The target is a hydrolase from Bacillota, or possibly one domain of it, with the sequence: MAQEANVLMGLSVKAMIFHEGKLLLLQKNDAEGLHHWEFPGGGLRFTEDFEAGLRREVREETGLSITLEAPAGIWSYQKKDGQFLNGVIFTAMADTDKVSLSEEHLAYRWVTPEELPSYRLHGSLQRSLKQMKQFSYEKSHALLRGFLSAI

The starting design is a 94-residue minibinder with the sequence: SRRRELLDAALARMRERAPDIARSERAYADVEIELESGEVRPFRLDLSRDEDEEDDEERAEYIMNYFRGALRLGLRDAEKSSPLRRVRVSVELG

Predicted complex (target, then binder):
């Protein structure tokens, strides 16, 4: 592959937004893409921390106000030219299910766990969800809890 | 149950096609759920390669999970209106 020089990269954030036990999915309005489903989110501005950027993106994309709960995972997406886009996925709660989409998305759905596999997610999100599932079962989880309980 | 039988049969046939689908740049599954009432409920799944799907085995696994989820939901919903008769699946590559 190409060089491994240090390159400055932007950072993005995405949210798994829950309301009354359902998860919000947005369908990407991608002229050259497969119109995959994804989580709300986008790139951070250099003046934003994770929470500020995610609240802005979610409001712009969905009109929702959210309460962030926790970082849940990471995601990465390798573009055709070999570059990576990287980000953090958070869990969040919305106080309403009323969504007002921007032009970036064609549709939205509030889905149950049983319904989720029926939606074609972008491959980067599929990998992230698989990693998050595996992380929950990693041996270090119990160790981490032990150290955290000491403080 | 009839829903489970139809799902398992469709999954077995799709599993046979998954390697060919995984190697293809563009792929679609056209599914028809036929009800005993005579109603047919068609839907189409876009199984085409994503930009960052480079591992054919991982893609085949994803294809099977996506097909299973979509068909399971479709059968459950169709069964609410009429007993299920059969599922037909055709795959278009390229």
């Amino acid at each position: 592959m190409a060089q491994e020089a240090n390159v400055l990269m932007g950072l993005s954030v995405k949210a798994m937004i829950f309301h009354e036990g359902k998860l919000l999915l947005l369908q990407k309005n991608d002229a050259e893409g497969l119109h995959h489903w994804e989580f709300p989110g986008g790139g951070l501005r250099f003046t934003e921390d994770f929470e500020a950027g995610l609240r802005r993106e979610v409001r712009e994309e969905t009109g929702l106000s959210i309460t962030l709960e926790a970082p849940a995972g990471i995601w990465s997406y390798q573009k055709k030219d070999g570059q990576f886009l990287n980000g953090v996925i958070f869990t969040a709660m919305a106080d309403t299910d009323k969504v007002s989409l921007s032009e970036e998305h064609l549709a939205y759905r509030w889905v149950t766990p049983e319904e989720l596999p029926s939606y074609r997610l972008h491959g980067s999100l599929q990998r992230s969800l698989k990693q998050m599932k595996q992380f929950s079962y990693e041996k270090s989880h119990a160790l981490l809890r032990g150290f955290l309980s000491a403080i | 149950s009839r829903r489970r039988e139809l799902l398992d049969a469709a999954l077995a046939r799709m599993r046979e096609r998954a390697p060919d689908i995984a190697r293809s740049e563009r792929a679609y599954a056209d599914v028809e759920i036929e009800l005993e009432s005579g109603e047919v409920r068609p839907f189409r799944l876009d199984l085409s390669r994503d930009e960052d799907e480079e591992d054919d085995e991982e893609r085949a696994e994803y294809i099977m999970n996506y097909f299973r989820g979509a068909l399971r939901l479709g059968l459950r919903d169709a069964e609410k209106s009429s007993p299920l008769r059969r599922v037909r699946v055709s795959v278009e590559l390229g």

The site on the target includes the helical residues Glu114, Glu115, Pro117, Ser118, Gly123, Ser124, Gln126, Arg127 and Lys130. Loops contribute Asp30, Leu34, His36 and Tyr119 to His122, and a strand supplies Tyr77 and Gln78. All structures and binding outcomes described here are computed rather than measured. The starting design, which is the initial running best, cannot be placed on the target with confidence.

The first variant combines p.Glu53Arg, in a binder loop, with p.Ala70Glu, in the binder's second helix. Neither original residue has reliable contacts. The predicted consequence is weakened binding. The variant also lacks a dependable pose, so contacts cannot explain the loss, and neither charge change can be singled out.

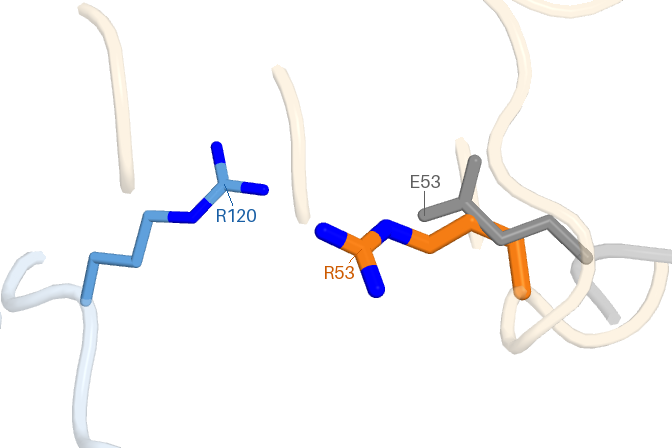
The p.Glu53Arg substitution near target Arg120, with the old binder laid onto the new pose (old side chain gray, new orange, target residues blue). Throughout, dashed lines are the polar contacts of just the one model drawn; some don't hold up in repeat predictions, and the text doesn't count them.

The substitution p.Glu51Asp shortens an acidic residue in the same loop, again with no established contacts. It yields a binder predicted to grip the target more firmly than the starting design. A defined pose emerges, with Asp51 lying against target Tyr77 and hydrogen bonding to it and to His122. The shorter side chain probably holds its carboxylate at a suitable distance from these partners. This variant becomes the running best.

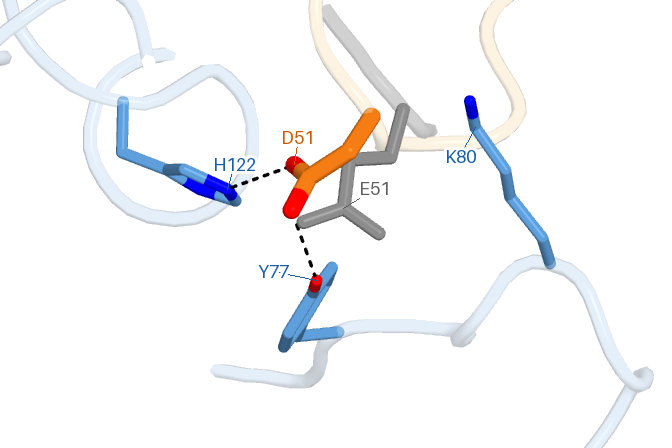
The p.Glu51Asp substitution with target Tyr77, Lys80 and His122.

Binder Leu73, in the second helix, rests against target Glu115. Carrying p.Leu73Tyr, the binder is expected to attach less firmly. Its placement becomes uncertain, perhaps because the larger, rigid ring does not fit where leucine does.

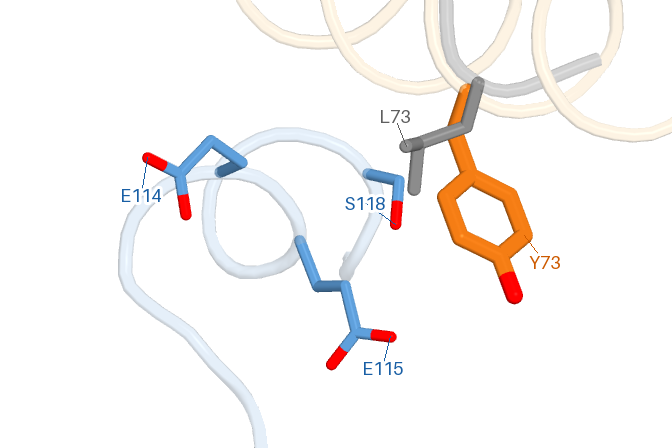
The p.Leu73Tyr substitution with target Glu114, Glu115 and Ser118.

In the same helix, p.Asn65Leu replaces a polar residue that only grazes target Pro117. The modelled consequence is strengthened binding. Leu65 makes light contact with Pro117 and Gln126, while binder Arg72 and Arg76 gain salt bridges to target Glu114. Since the direct contacts are slight, the benefit may come from a better seated helix, which leucine's high helical propensity would encourage. Leu65 joins Asp51 in the running best.

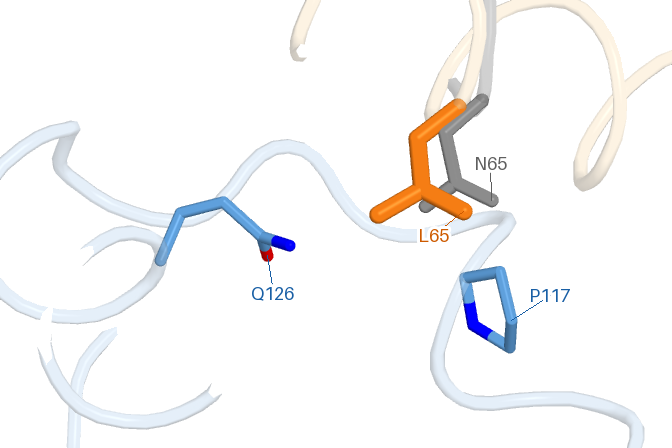
The p.Asn65Leu substitution with target Pro117 and Gln126.

Tyr62, also in this helix, lies against target Arg120 and Gln126 and hydrogen bonds to the backbone of Leu121. The substitution p.Tyr62Pro yields a binder predicted to grip far less firmly than the running best. No reliable pose remains. Proline offers neither the ring surface nor the hydroxyl, and it probably distorts the helix as well.

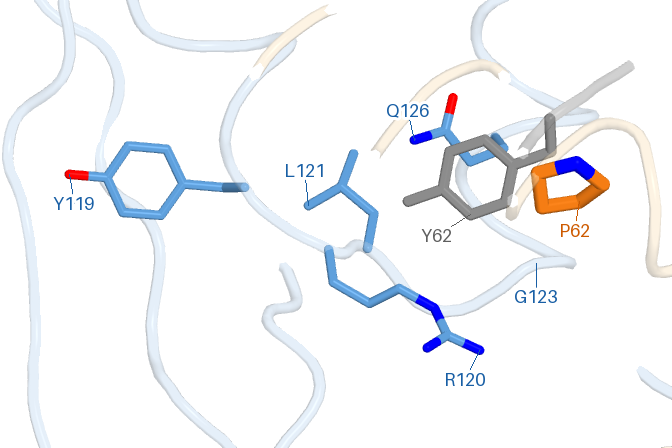
The p.Tyr62Pro substitution with target Tyr119, Arg120, Leu121, Gly123 and Gln126.

One turn along, binder Tyr66 covers target Ser118, Tyr119 and Arg120. Carrying p.Tyr66Phe, the binder is expected to attach with about equal firmness. Phenylalanine covers the same residues, suggesting that the hydroxyl contributes little here. The running best retains tyrosine.

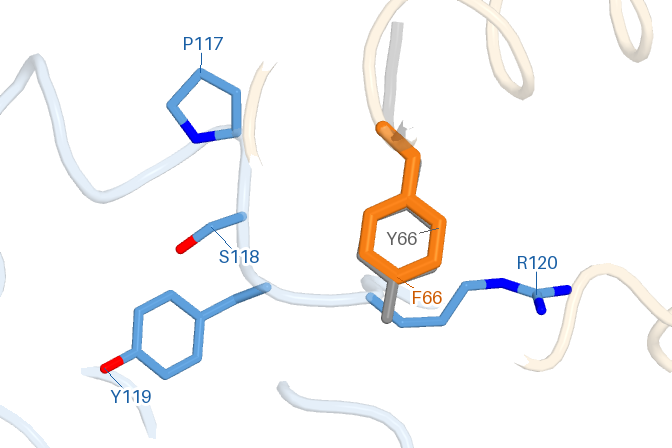
The p.Tyr66Phe substitution with target Pro117, Ser118, Tyr119 and Arg120.

In the loop, p.Asp50Glu lengthens a residue that sits against target His36 and hydrogen bonds to the backbone of Gly123. The predicted consequence is greatly weakened binding. The binder no longer has a well-defined position. Because the charge is unchanged, the likely cause is an extra methylene group that carries the carboxylate beyond its partners.

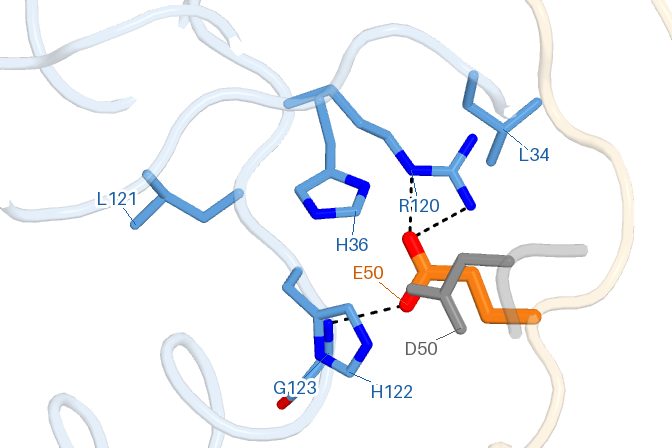
The p.Asp50Glu substitution with target Leu34, His36 and Arg120 to Gly123.

The substitution p.Tyr66Gln puts a flexible amide in place of the ring over target Ser118 to Arg120. In the model, it yields a binder that grips far less firmly than the running best. The pose becomes unreliable. Taken with the phenylalanine variant, this suggests that the patch needs a broad aromatic face.

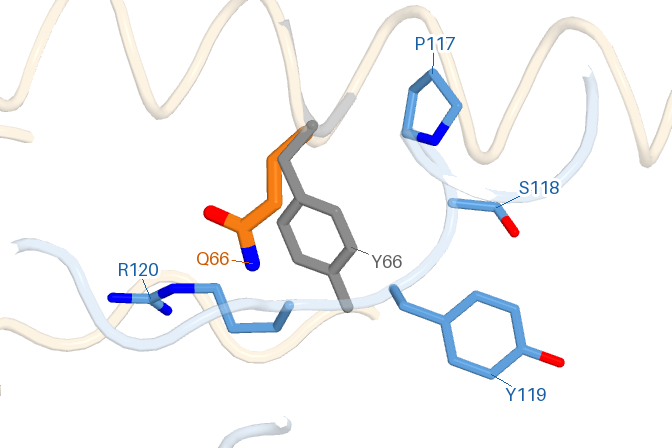
The p.Tyr66Gln variant laid onto the earlier design's pose, with target Pro117 to Arg120.

Another variant pairs p.Asp51Glu with p.Tyr66Met. In the running best, Asp51 contacts target Tyr77 and hydrogen bonds to His122, while Tyr66 covers Ser118 to Arg120. Carrying both substitutions, the binder is predicted to attach far less firmly. It cannot be positioned with confidence. Reversing the earlier gain at position 51 could account for much of this, so methionine cannot be judged on its own.

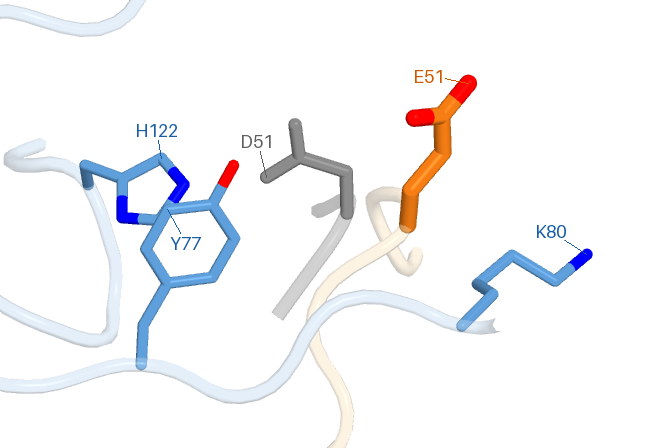
The p.Asp51Glu substitution, with the variant laid onto the earlier design's pose beside target Tyr77, Lys80 and His122.

The substitutions p.Arg17Leu and p.Asp51Pro alter a first-helix residue with no lasting target contact and the aspartate beside target Tyr77 and His122. The computed consequence is greatly weakened binding. Leu17 stays clear of the target, and Pro51 meets Leu34 instead of the aspartate's partners. Binder Asp50 gains a hydrogen bond to His36, but Glu53 loses its backbone hydrogen bond to target Gln78, and Arg72 parts from Glu114. Proline plausibly reshapes the loop, although an effect of Leu17 on the fold cannot be excluded.

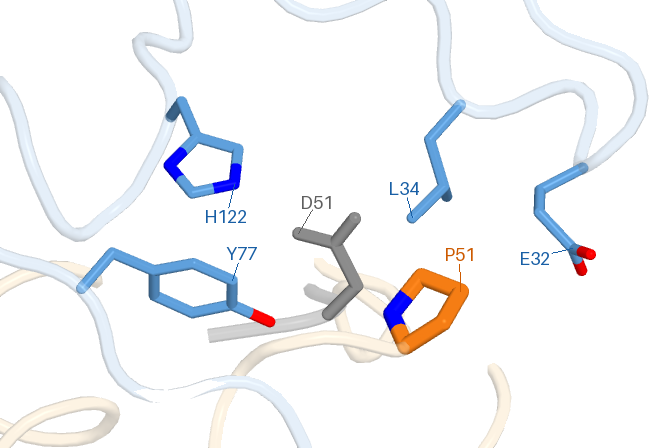
The p.Asp51Pro substitution with target Glu32, Leu34, Tyr77 and His122.

Asp46, in the binder's second strand, hydrogen bonds through its backbone to target Arg120. The substitution p.Asp46Glu yields a binder expected to grip about as firmly as the running best. The bond persists, as suits a main-chain interaction, and a new contact with Leu34 brings no evident benefit. Asp46 is retained.

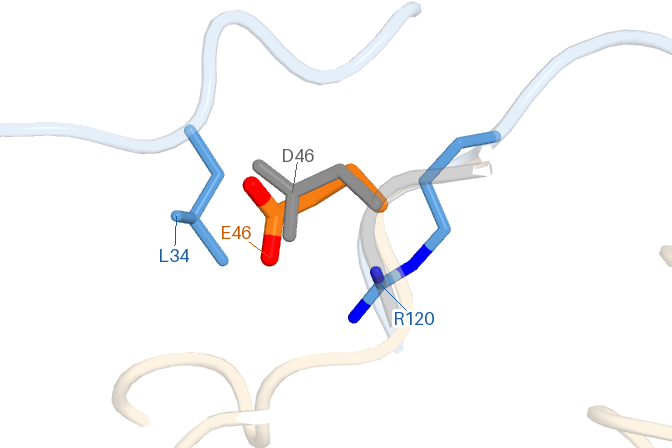
The p.Asp46Glu substitution with target Leu34 and Arg120.

The substitution p.Tyr62Trp enlarges the ring that lies against target Arg120 and Gln126 and bonds to the Leu121 backbone. Carrying it, the binder is predicted to attach less firmly. Tryptophan keeps both packing partners but hydrogen bonds to Gln126 instead of Leu121, and the backbone bond between binder Glu53 and target Gln78 disappears. An aromatic ring apparently preserves part of the fit, while tyrosine's shape and hydroxyl complete it.

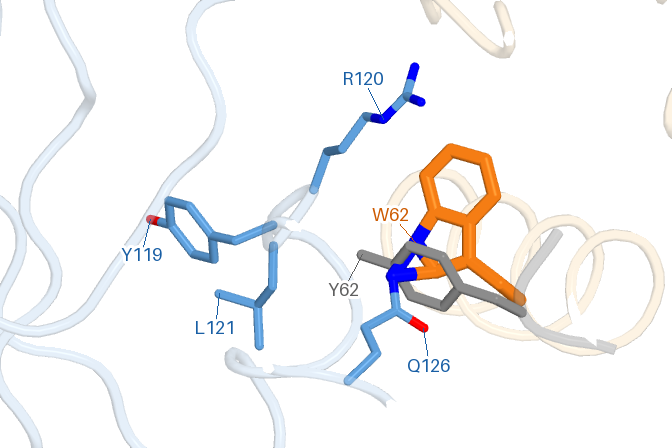
The p.Tyr62Trp substitution with target Tyr119, Arg120, Leu121 and Gln126.

With p.Asp50Asn, the residue beside target His36 and the Gly123 backbone keeps its size but loses its charge. The predicted consequence is greatly weakened binding. Asn50 only brushes Leu34 and Arg120 to Gly123, and the loop's hydrogen bonds from Asp51 to His122 and from Glu53 to Gln78 are lost. Together with the glutamate variant, this implies that position 50 needs both a carboxylate and a short reach.

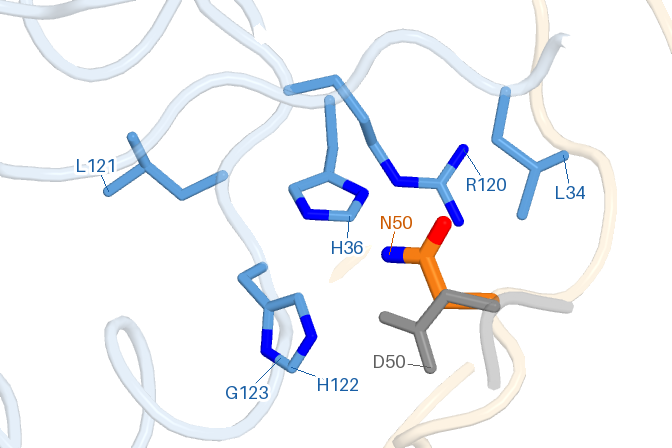
The p.Asp50Asn substitution with target Leu34, His36 and Arg120 to Gly123.

Combining p.Asp51Trp with p.Tyr62Trp replaces the residues that hydrogen bond to target His122 and Leu121, respectively. The pair yields a binder modelled to grip far less firmly than the running best. No trustworthy pose survives. The loss exceeds that from Trp62 alone, suggesting that a bulky, uncharged residue at position 51 adds to the damage.

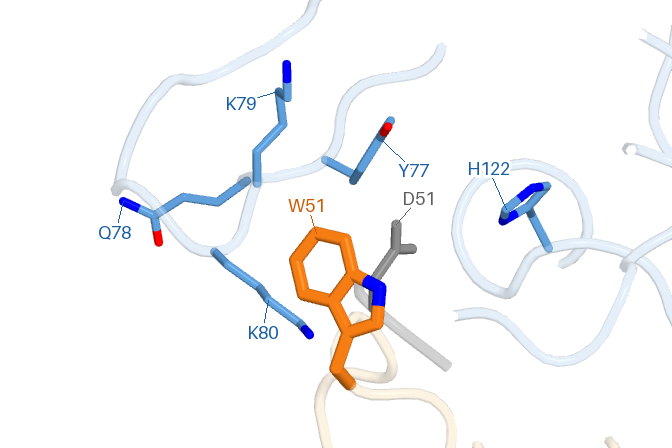
The p.Asp51Trp substitution with target Tyr77 to Lys80 and His122.

The substitution p.Asp51Tyr, beside target Tyr77 and His122, is accompanied by p.Arg76Ser, at a helical residue that forms a salt bridge with Glu114. Carrying both, the binder is expected to attach less firmly. Tyr51 still meets Tyr77 but has no bond to His122, and Ser76 makes no persistent contact. Binder Asp52 also leaves Tyr77 and His122, and Glu53 loses its backbone bond to Gln78. Either substitution could be responsible, since each removes a polar interaction.

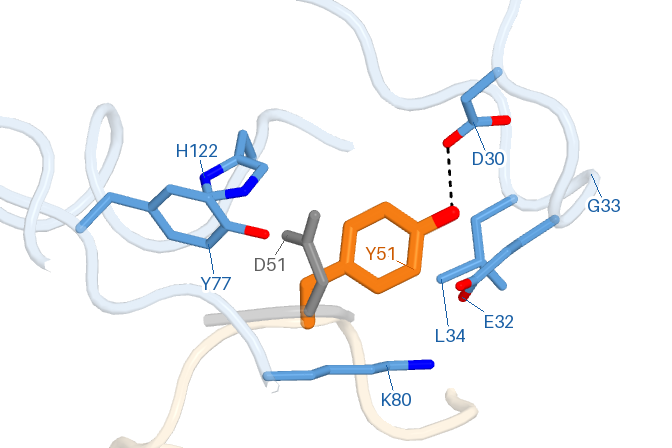
The p.Asp51Tyr substitution with target Asp30, Glu32, Gly33, Leu34, Tyr77, Lys80 and His122.

Further along the loop, p.Glu53Asp is paired with p.Glu54Leu. Glu53 lies against target Gln78 and Lys80 and shares a backbone hydrogen bond with Gln78, whereas Glu54 merely skims Gly123 and Arg127. The predicted consequence is greatly strengthened binding. Asp53 rests against Tyr77, bonds to the Gln78 backbone, and engages Arg127 through both a salt bridge and a backbone hydrogen bond. Leu54 settles onto Gly123, whose lack of a side chain leaves room for close packing. Binder Asp52 leaves Tyr77 and takes over the Gly123 backbone bond from Asp50, which now contacts Leu34 and hydrogen bonds to His36. The whole loop appears to fit better, though the contributions of the two substitutions cannot be separated. Both are kept.

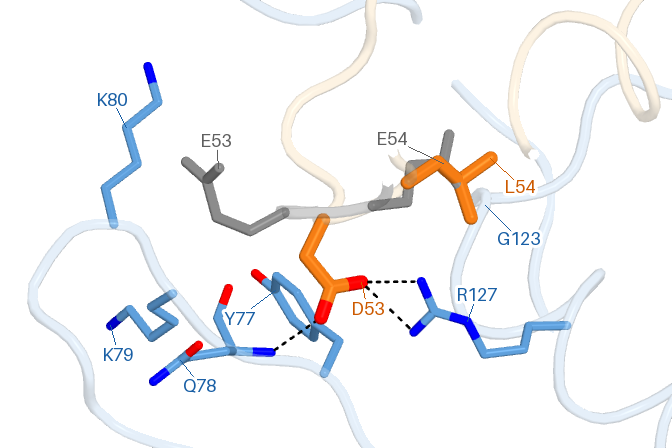
The p.Glu53Asp and p.Glu54Leu substitutions with target Tyr77 to Lys80, Gly123 and Arg127.

This variant is the best overall, carrying p.Glu51Asp, p.Glu53Asp, p.Glu54Leu and p.Asn65Leu. It has a confidently modelled interface and is predicted to bind far better than the starting design. Its sequence is: SRRRELLDAALARMRERAPDIARSERAYADVEIELESGEVRPFRLDLSRDDDDLDDEERAEYIMLYFRGALRLGLRDAEKSSPLRRVRVSVELG

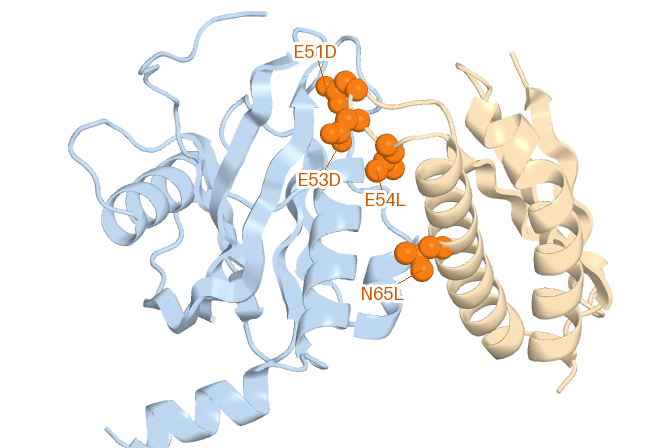
The whole final complex, with the target pale blue, the binder pale orange and the side chains that differ from the start as orange spheres.

The predictions favor a binder that meets this target with an acidic loop and an aromatic helix face. In the loop, they favor aspartates at positions 50 to 53, which engage target His36, His122, Gly123, Gln78 and Arg127, followed by leucine over Gly123. Asp51 is preferred even though it ends up near the like charge of target Asp30. In the helix, they favor tyrosine at 62, reaching the Leu121 backbone, tyrosine or phenylalanine at 66, covering Ser118 to Arg120, and leucines at 65 and 73, against Gln126 and Glu115. Binder Glu58 and Glu61 add salt bridges to target Arg127 and Lys130, although neither is tested by substitution. Position 46 bonds through its backbone and accepts either acid. The changes to avoid are lengthening Asp50 or Asp51, neutralizing Asp50, placing proline or tryptophan at 62, glutamine at 66 or tyrosine at 73. Proline and large rings at 51 also appear unfavorable, though they occur only alongside other substitutions.